Student: The target is a Cro/Cl family transcriptional regulator: MDRIPLSDFVSKNGQEETAALFGINQSAISKALSIGRKITVIVHSDGRIEAEEIKPFPSQVNKPREPV

The starting binder is an antibody Fv: VH: EVQLVQSGAEVKKPGSSVKVSCKASGYTFNYAVSHWVRQAPGQGLEWIGEIFDVLDKENYNQKFKDRATLTVDKSTSTAYMELSSLRSEDTAVYYCARFFYYPPTGEVEFIWGQGTLVTVSS VL: DIQMTQSPSSVSASVGDRVTITCKASQGINSELAWYQQKPGKSPKLLIYAASNLQSGVPSRFSDSGSGTDFTLTISSLQPEDFATYFCQQLYSSSTTFGGGTKVEIK

In silico complex, binder last:
Amino acid sequence: MDRIPLSDFVSKNGQEETAALFGINQSAISKALSIGRKITVIVHSDGRIEAEEIKPFPSQVNKPREPV
Amino acid sequence: EVQLVQSGAEVKKPGSSVKVSCKASGYTFNYAVSHWVRQAPGQGLEWIGEIFDVLDKENYNQKFKDRATLTVDKSTSTAYMELSSLRSEDTAVYYCARFFYYPPTGEVEFIWGQGTLVTVSS
Amino acid sequence: DIQMTQSPSSVSASVGDRVTITCKASQGINSELAWYQQKPGKSPKLLIYAASNLQSGVPSRFSDSGSGTDFTLTISSLQPEDFATYFCQQLYSSSTTFGGGTKVEIK
Repeated sequence: MDRIPLSDFVSKNGQEETAALFGINQSAISKALSIGRKITVIVHSDGRIEAEEIKPFPSQVNKPREPV
Repeated sequence: EVQLVQSGAEVKKPGSSVKVSCKASGYTFNYAVSHWVRQAPGQGLEWIGEIFDVLDKENYNQKFKDRATLTVDKSTSTAYMELSSLRSEDTAVYYCARFFYYPPTGEVEFIWGQGTLVTVSS
Repeated sequence: DIQMTQSPSSVSASVGDRVTITCKASQGINSELAWYQQKPGKSPKLLIYAASNLQSGVPSRFSDSGSGTDFTLTISSLQPEDFATYFCQQLYSSSTTFGGGTKVEIK
């Protein structure tokens, strides 16, 4: 099993191939990179390819702020 | 319906090199991990190394790191293993074994080649 | 490297017998284990991968149990075509390793 950042994976394989591999649009790959999402690609010795993301909890982007 | 066909048997002198090929037919995806494994007569299985199509990265058994080279030609779906500085103890059947990943279903298909006998004798 | 200790090295059995083969990893490998069957003069054949996934076309009499370090392949009722050598392989680390093999012989 090997782990690499999404940015390095895309640099080696390109956005279109990476998108096809994960079954998503190329624009989703481009956006994830541009906004700096912390995504790691996991490549297994049995051929499986998956990804994981570390996100803040709670996500302040998704909550309205209360007035003071 | 994926098949792996390896190159034919080889007889080599000590100190020379051998390059074994492993061609996948009926498969055009670049989502594979190619393993190389050998088996000396009457012995168990010994892992030589792996190469990831999507990473351009090889991992080697430390025993072979200085003598083995794994490559993949994606345009022909062919994996290669080269072993240099051959010795009589390198006499074995050399297998390629390839895991093929199918992203839509998440399924893995694992196929072995037929093996290639490499005989090293003076 | 993660060492795979496979036992027994051989077993004599009769058709219909239940056969168990064990593999012990020198450290945790989660469920990243494969089992192979090999007949003389033939390539190995995958039976089970990721310690629970039966390969398509493999009879249901083959099963795996365990996780972490201790794994068992079971043949619930041995058939004539099951006399072969069996190997485990850990696929967890970047340097994968095989067990030493278990030869299942006719009694």

Where do they meet?

Tutor: All structures and outcomes here are computed predictions, with no binding measurements behind them. H: and L: mark the antibody's heavy and light chains, each numbered sequentially; target residues have no prefix. The site has a hydrophobic patch, including Phe9, Leu21, Val43 and Ile49, beside a polar turn at Ser45 and Asp46, with charged Asp2 and Arg48 nearby.

Student: What happens with tyrosine in place of H:Phe52 and glutamate in place of H:Lys57?

Tutor: In CDR-H2, the phenylalanine rests against Val43 and Ser45, and the lysine forms a salt bridge with Asp2. This step is predicted to impair binding. No reliable pose emerges, but glutamate may repel Asp2.

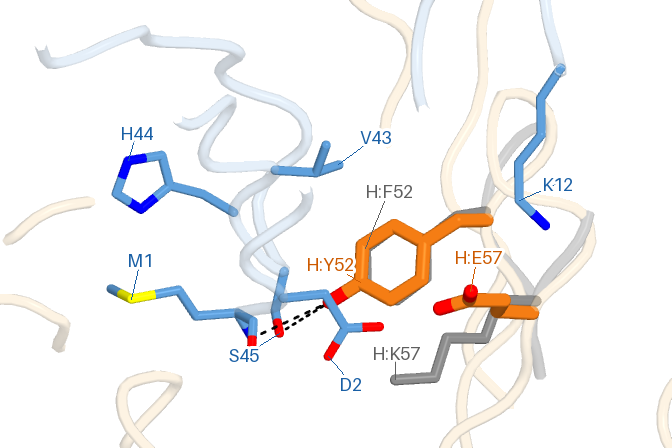
Tyrosine in place of H:Phe52 and glutamate in place of H:Lys57 near Asp2, Val43 and Ser45, with old side chains gray, new ones orange and target residues blue. In every panel, a dashed line is a polar contact in that particular model; a bond that most other predictions lack is treated as absent in the text.

Student: And phenylalanine in place of H:Tyr31, methionine in place of H:Val54 and valine in place of H:Pro104?

Tutor: H:Tyr31, in CDR-H1, touches Leu21; H:Val54 meets Phe9 and Val43; H:Pro104 has no steady partner. The variant is predicted to bind better and becomes the current lead. H:Phe31 adds Phe9, Asn13, Glu17 and Ile49, H:Met54 keeps valine's contacts, and H:Val104 reaches Phe22. Together they probably bury more hydrophobic surface.

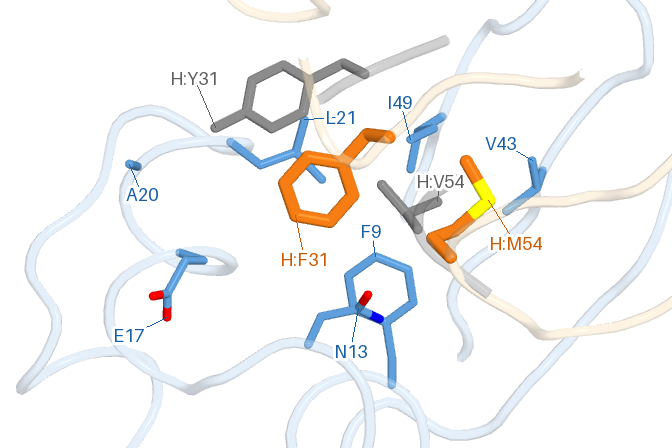
Phenylalanine in place of H:Tyr31 and methionine in place of H:Val54, near Phe9, Leu21 and Val43.

Student: Tyrosine in place of H:Glu50, with serine in place of H:Lys57?

Tutor: The glutamate hydrogen-bonds to Ser45, and the lysine pairs with Asp2. A weaker binder is expected. Its placement is uncertain, though losing those polar contacts could be responsible.

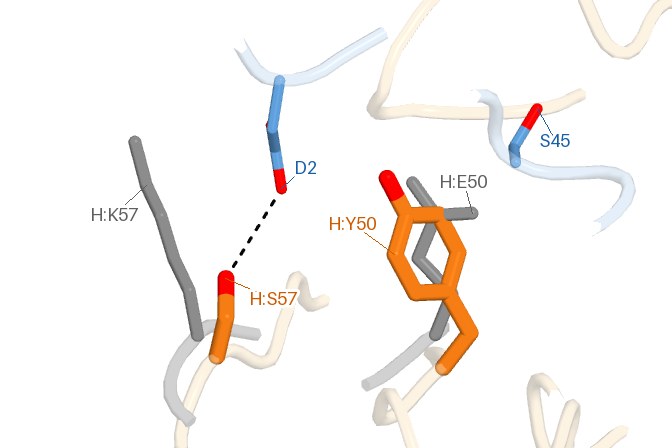
Tyrosine in place of H:Glu50 and serine in place of H:Lys57, near Asp2 and Ser45.

Student: What about arginine in place of H:Lys57 and aspartate in place of H:Tyr101?

Tutor: The lysine bridges to Asp2, while the CDR-H3 tyrosine lies against Arg48. This pair is predicted to impair binding severely, leaving no dependable pose. Arginine preserves the charge, so losing the aromatic ring seems the likelier cause.

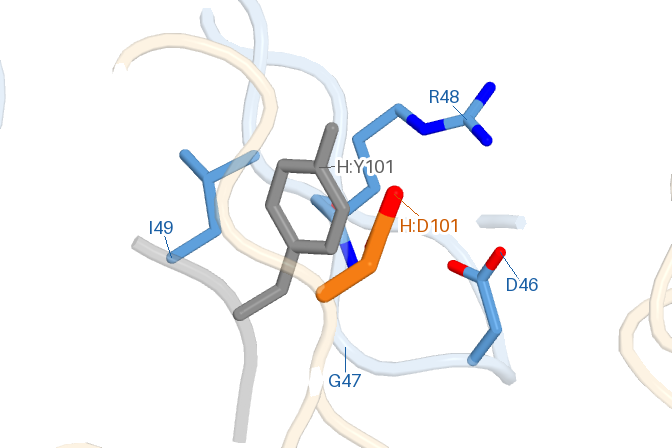
Aspartate in place of H:Tyr101, overlaid on the earlier design's pose near Asp46 and Arg48.

Student: Tyrosine in place of H:Val33 and phenylalanine in place of H:Met54?

Tutor: The valine contacts Ser45; the methionine, Phe9 and Val43. The variant is predicted to bind far worse. Its geometry is unresolved, but two bulky rings may crowd the interface.

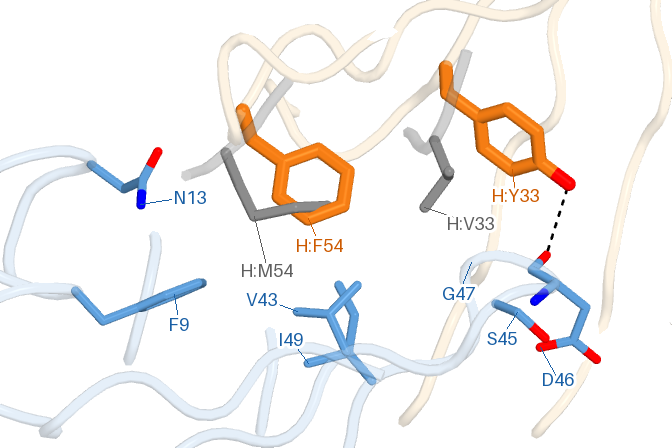
Tyrosine in place of H:Val33 and phenylalanine in place of H:Met54, near Phe9, Val43 and Ser45.

Student: How about valine in place of both H:Pro103 and L:Leu91?

Tutor: The proline touches Leu21, and the CDR-L3 leucine meets Ser45 and Asp46. This step is predicted to improve binding, and both substitutions are kept. H:Val103 spans Leu21, Phe22 and Ile49, while L:Val91 only grazes Asp46. Wider hydrophobic coverage may help, though either substitution could contribute.

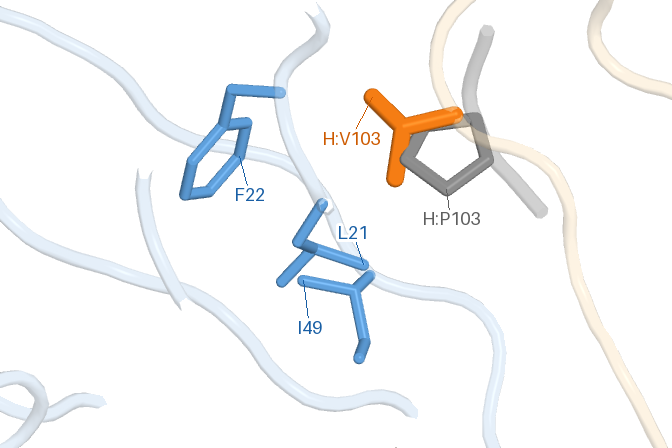
Valine in place of H:Pro103, near Leu21, Phe22 and Ile49.

Student: What does glutamate in place of H:Phe52 do?

Tutor: That ring sits on Val43 and Ser45. This substitution alone is expected to give a much weaker binder. No pose is trustworthy, but a carboxylate is probably a poor cover for nonpolar Val43.

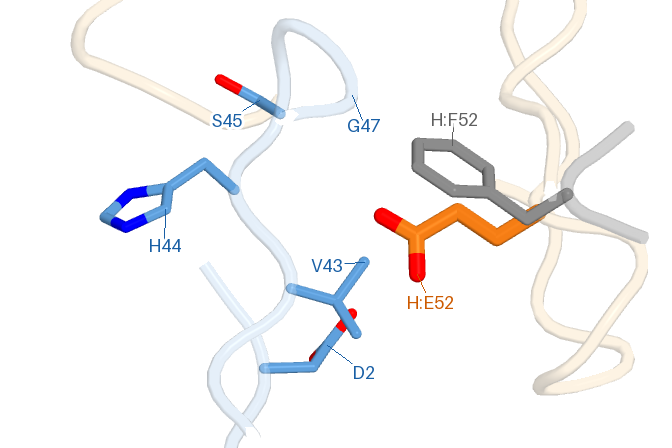
Glutamate in place of H:Phe52, near Val43 and Ser45.

Student: And valine in place of H:Phe52, with leucine in place of both H:Asp53 and H:Phe99?

Tutor: H:Phe52 covers Val43 and Ser45, H:Asp53 brushes Asn13, and H:Phe99 lies along Asp46, Gly47 and Arg48. The combination is predicted to bind much worse. It finds no clear pose; smaller side chains may fail to replace two broad aromatic faces.

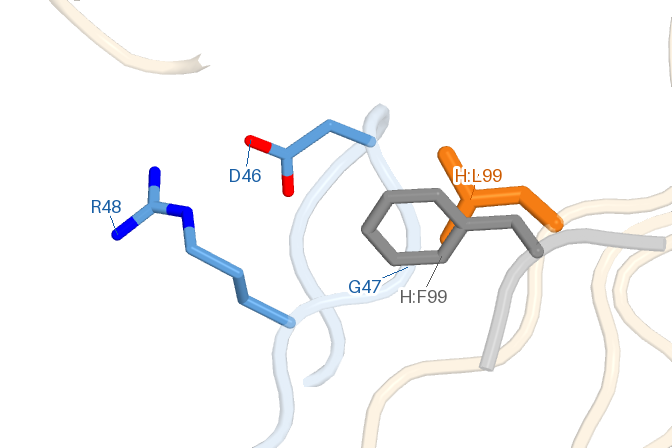
Leucine in place of H:Phe99, near Asp46, Gly47 and Arg48.

Student: Arginine in place of H:Phe100?

Tutor: This CDR-H3 residue has no steady target contact. The substitution is predicted to improve binding and joins the current lead. Arginine finds no steady partner either. Elsewhere, H:Lys57 settles against Asp2 and H:Lys74 loses a hydrogen bond to Asn13, but the contacts don't clearly explain the gain.

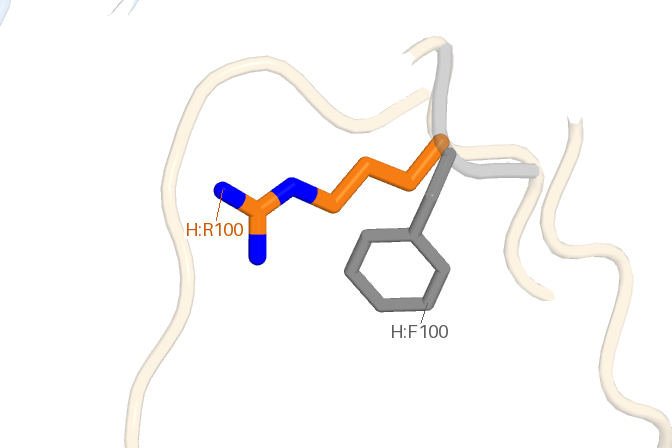
Arginine in place of H:Phe100, with no target residue close enough to show.

Student: What follows from leucine in place of H:Phe31 and glutamine in place of L:Ser94?

Tutor: The ring contacts Phe9, Asn13, Glu17, Leu21 and Ile49; the serine skims Ser45. This variant is predicted to bind worse. Glutamine still only skims Ser45, while leucine loses Phe9 and Ile49, suggesting that the ring's reach matters.

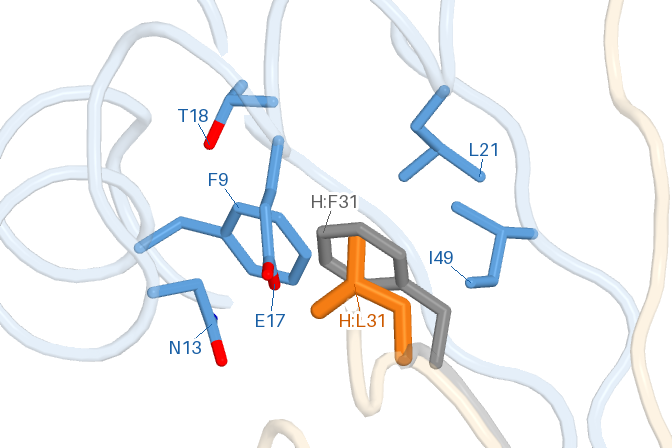
Leucine in place of H:Phe31, near Phe9, Leu21 and Ile49.

Student: Leucine in place of L:Glu32 and valine in place of L:Ser95?

Tutor: The CDR-L1 glutamate pairs with Arg48 but sits near the like-charged Asp46; the serine has no stable contact. Predicted binding is about the same, so the current lead stays. Leucine hardly reaches either residue, and valine gains no partner. Losing an attraction and a repulsion may cancel out.

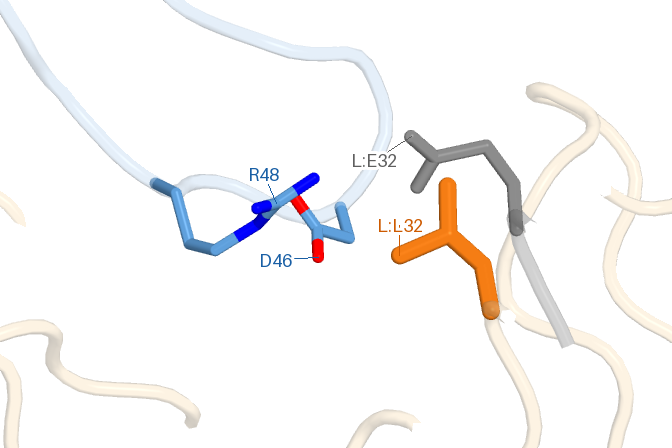
Leucine in place of L:Glu32, near Asp46 and Arg48.

Student: How about leucine in place of H:Phe31, asparagine in place of H:Met54 and glutamate in place of H:Val104?

Tutor: The first two cover the patch around Phe9, and the valine now lightly touches Leu21, Phe22 and Gly23. A far weaker binder is expected. The pose is uncertain, but less bulk and more polarity probably suit this hydrophobic surface poorly.

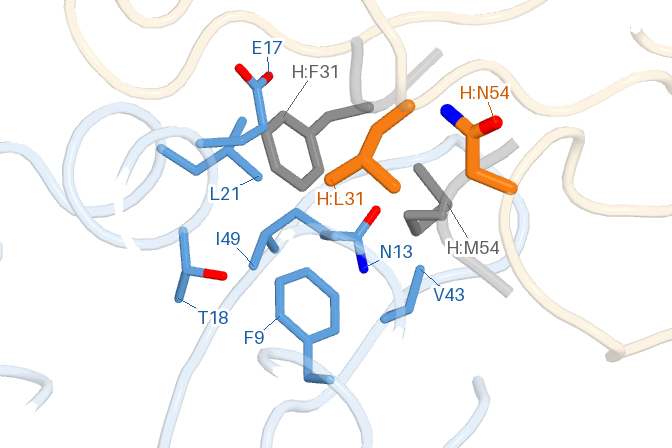
Leucine in place of H:Phe31 and asparagine in place of H:Met54, near Phe9, Leu21 and Val43.

Student: Isoleucine in place of H:Met54, with leucine in place of L:Val91?

Tutor: Methionine contacts Phe9 and Val43 and has a backbone hydrogen bond to Asn13; the valine now rests on Asp46. This step is predicted to impair binding greatly. Isoleucine touches Asn13, Val43 and Ile49 but loses Phe9 and that bond, while leucine merely brushes Ser45 and Asp46. Shape may matter as much as hydrophobicity, though neither substitution is isolated.

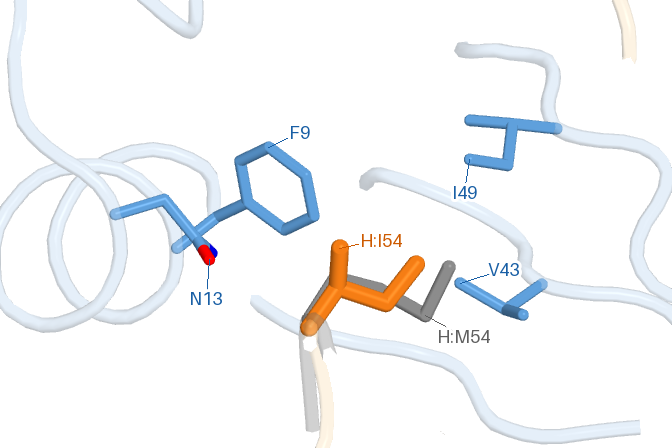
Isoleucine in place of H:Met54, near Phe9, Asn13 and Val43.

Student: And valine in place of H:Leu55, with leucine in place of H:Phe99?

Tutor: H:Leu55 lies against Asp2, Ile4 and Val43, and H:Phe99 spans Asp46 to Arg48. The pair is predicted to bind far worse. No convincing pose results; trimming both side chains may leave gaps.

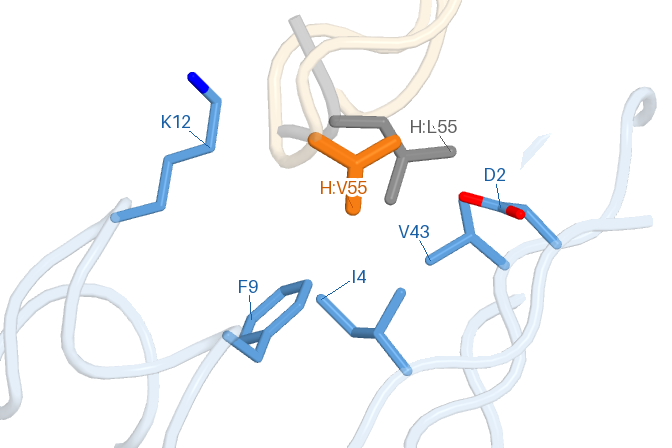
Valine in place of H:Leu55, near Asp2, Ile4 and Val43.

Student: What about tyrosine in place of L:Glu32 and threonine in place of L:Val91?

Tutor: The glutamate bridges to Arg48 beside Asp46, which the valine touches. This is expected to be a stronger binder, and both substitutions carry forward. Tyrosine hydrogen-bonds to His44 and leans on it and Asp46. Threonine keeps Asp46 and adds a backbone hydrogen bond with Ser45. Neutral polar groups plausibly suit this acidic turn.

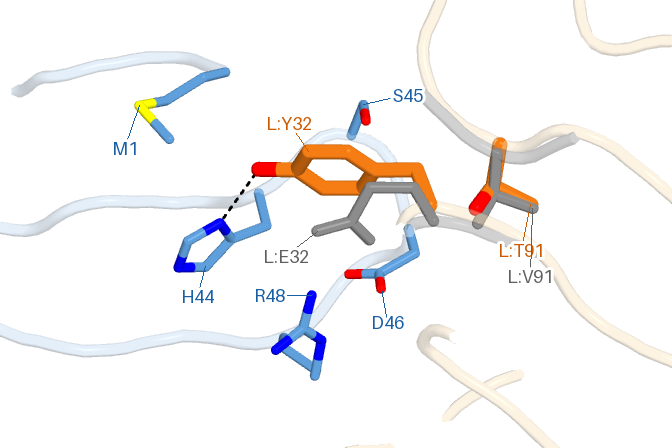
Tyrosine in place of L:Glu32 and threonine in place of L:Val91, near His44, Ser45 and Asp46.

Student: Which design comes out best?

Tutor: That one, which is predicted to bind far better than the start, with moderate confidence in its interface: VH: EVQLVQSGAEVKKPGSSVKVSCKASGYTFNFAVSHWVRQAPGQGLEWIGEIFDMLDKENYNQKFKDRATLTVDKSTSTAYMELSSLRSEDTAVYYCARFRYYVVTGEVEFIWGQGTLVTVSS VL: DIQMTQSPSSVSASVGDRVTITCKASQGINSYLAWYQQKPGKSPKLLIYAASNLQSGVPSRFSDSGSGTDFTLTISSLQPEDFATYFCQQTYSSSTTFGGGTKVEIK

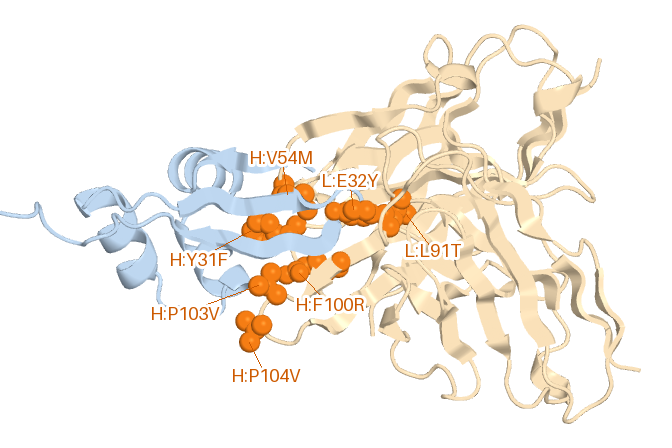
The final complex, with the target pale blue, the binder pale orange and side chains that differ from the start as orange spheres.

Student: So what does this target want?

Tutor: The predictions favor well-fitted hydrophobic cover: H:Phe31 and H:Met54 around Phe9, H:Phe52 and H:Leu55 over Val43, and H:Val103 across Leu21, Phe22 and Ile49. From His44 to Arg48, they favor aromatic H:Phe99 and H:Tyr101 alongside neutral, polar L:Tyr32 and L:Thr91. H:Lys57 supplies a positive partner for Asp2, and H:Arg100 is preferred without any steady contact.

They disfavor acidic replacements at H:52, H:57 and H:101, smaller side chains at the main packing positions, and rings at H:33 and H:54 together. Most substitutions come in groups, so only the preferences at H:52 and H:100 rest on single changes.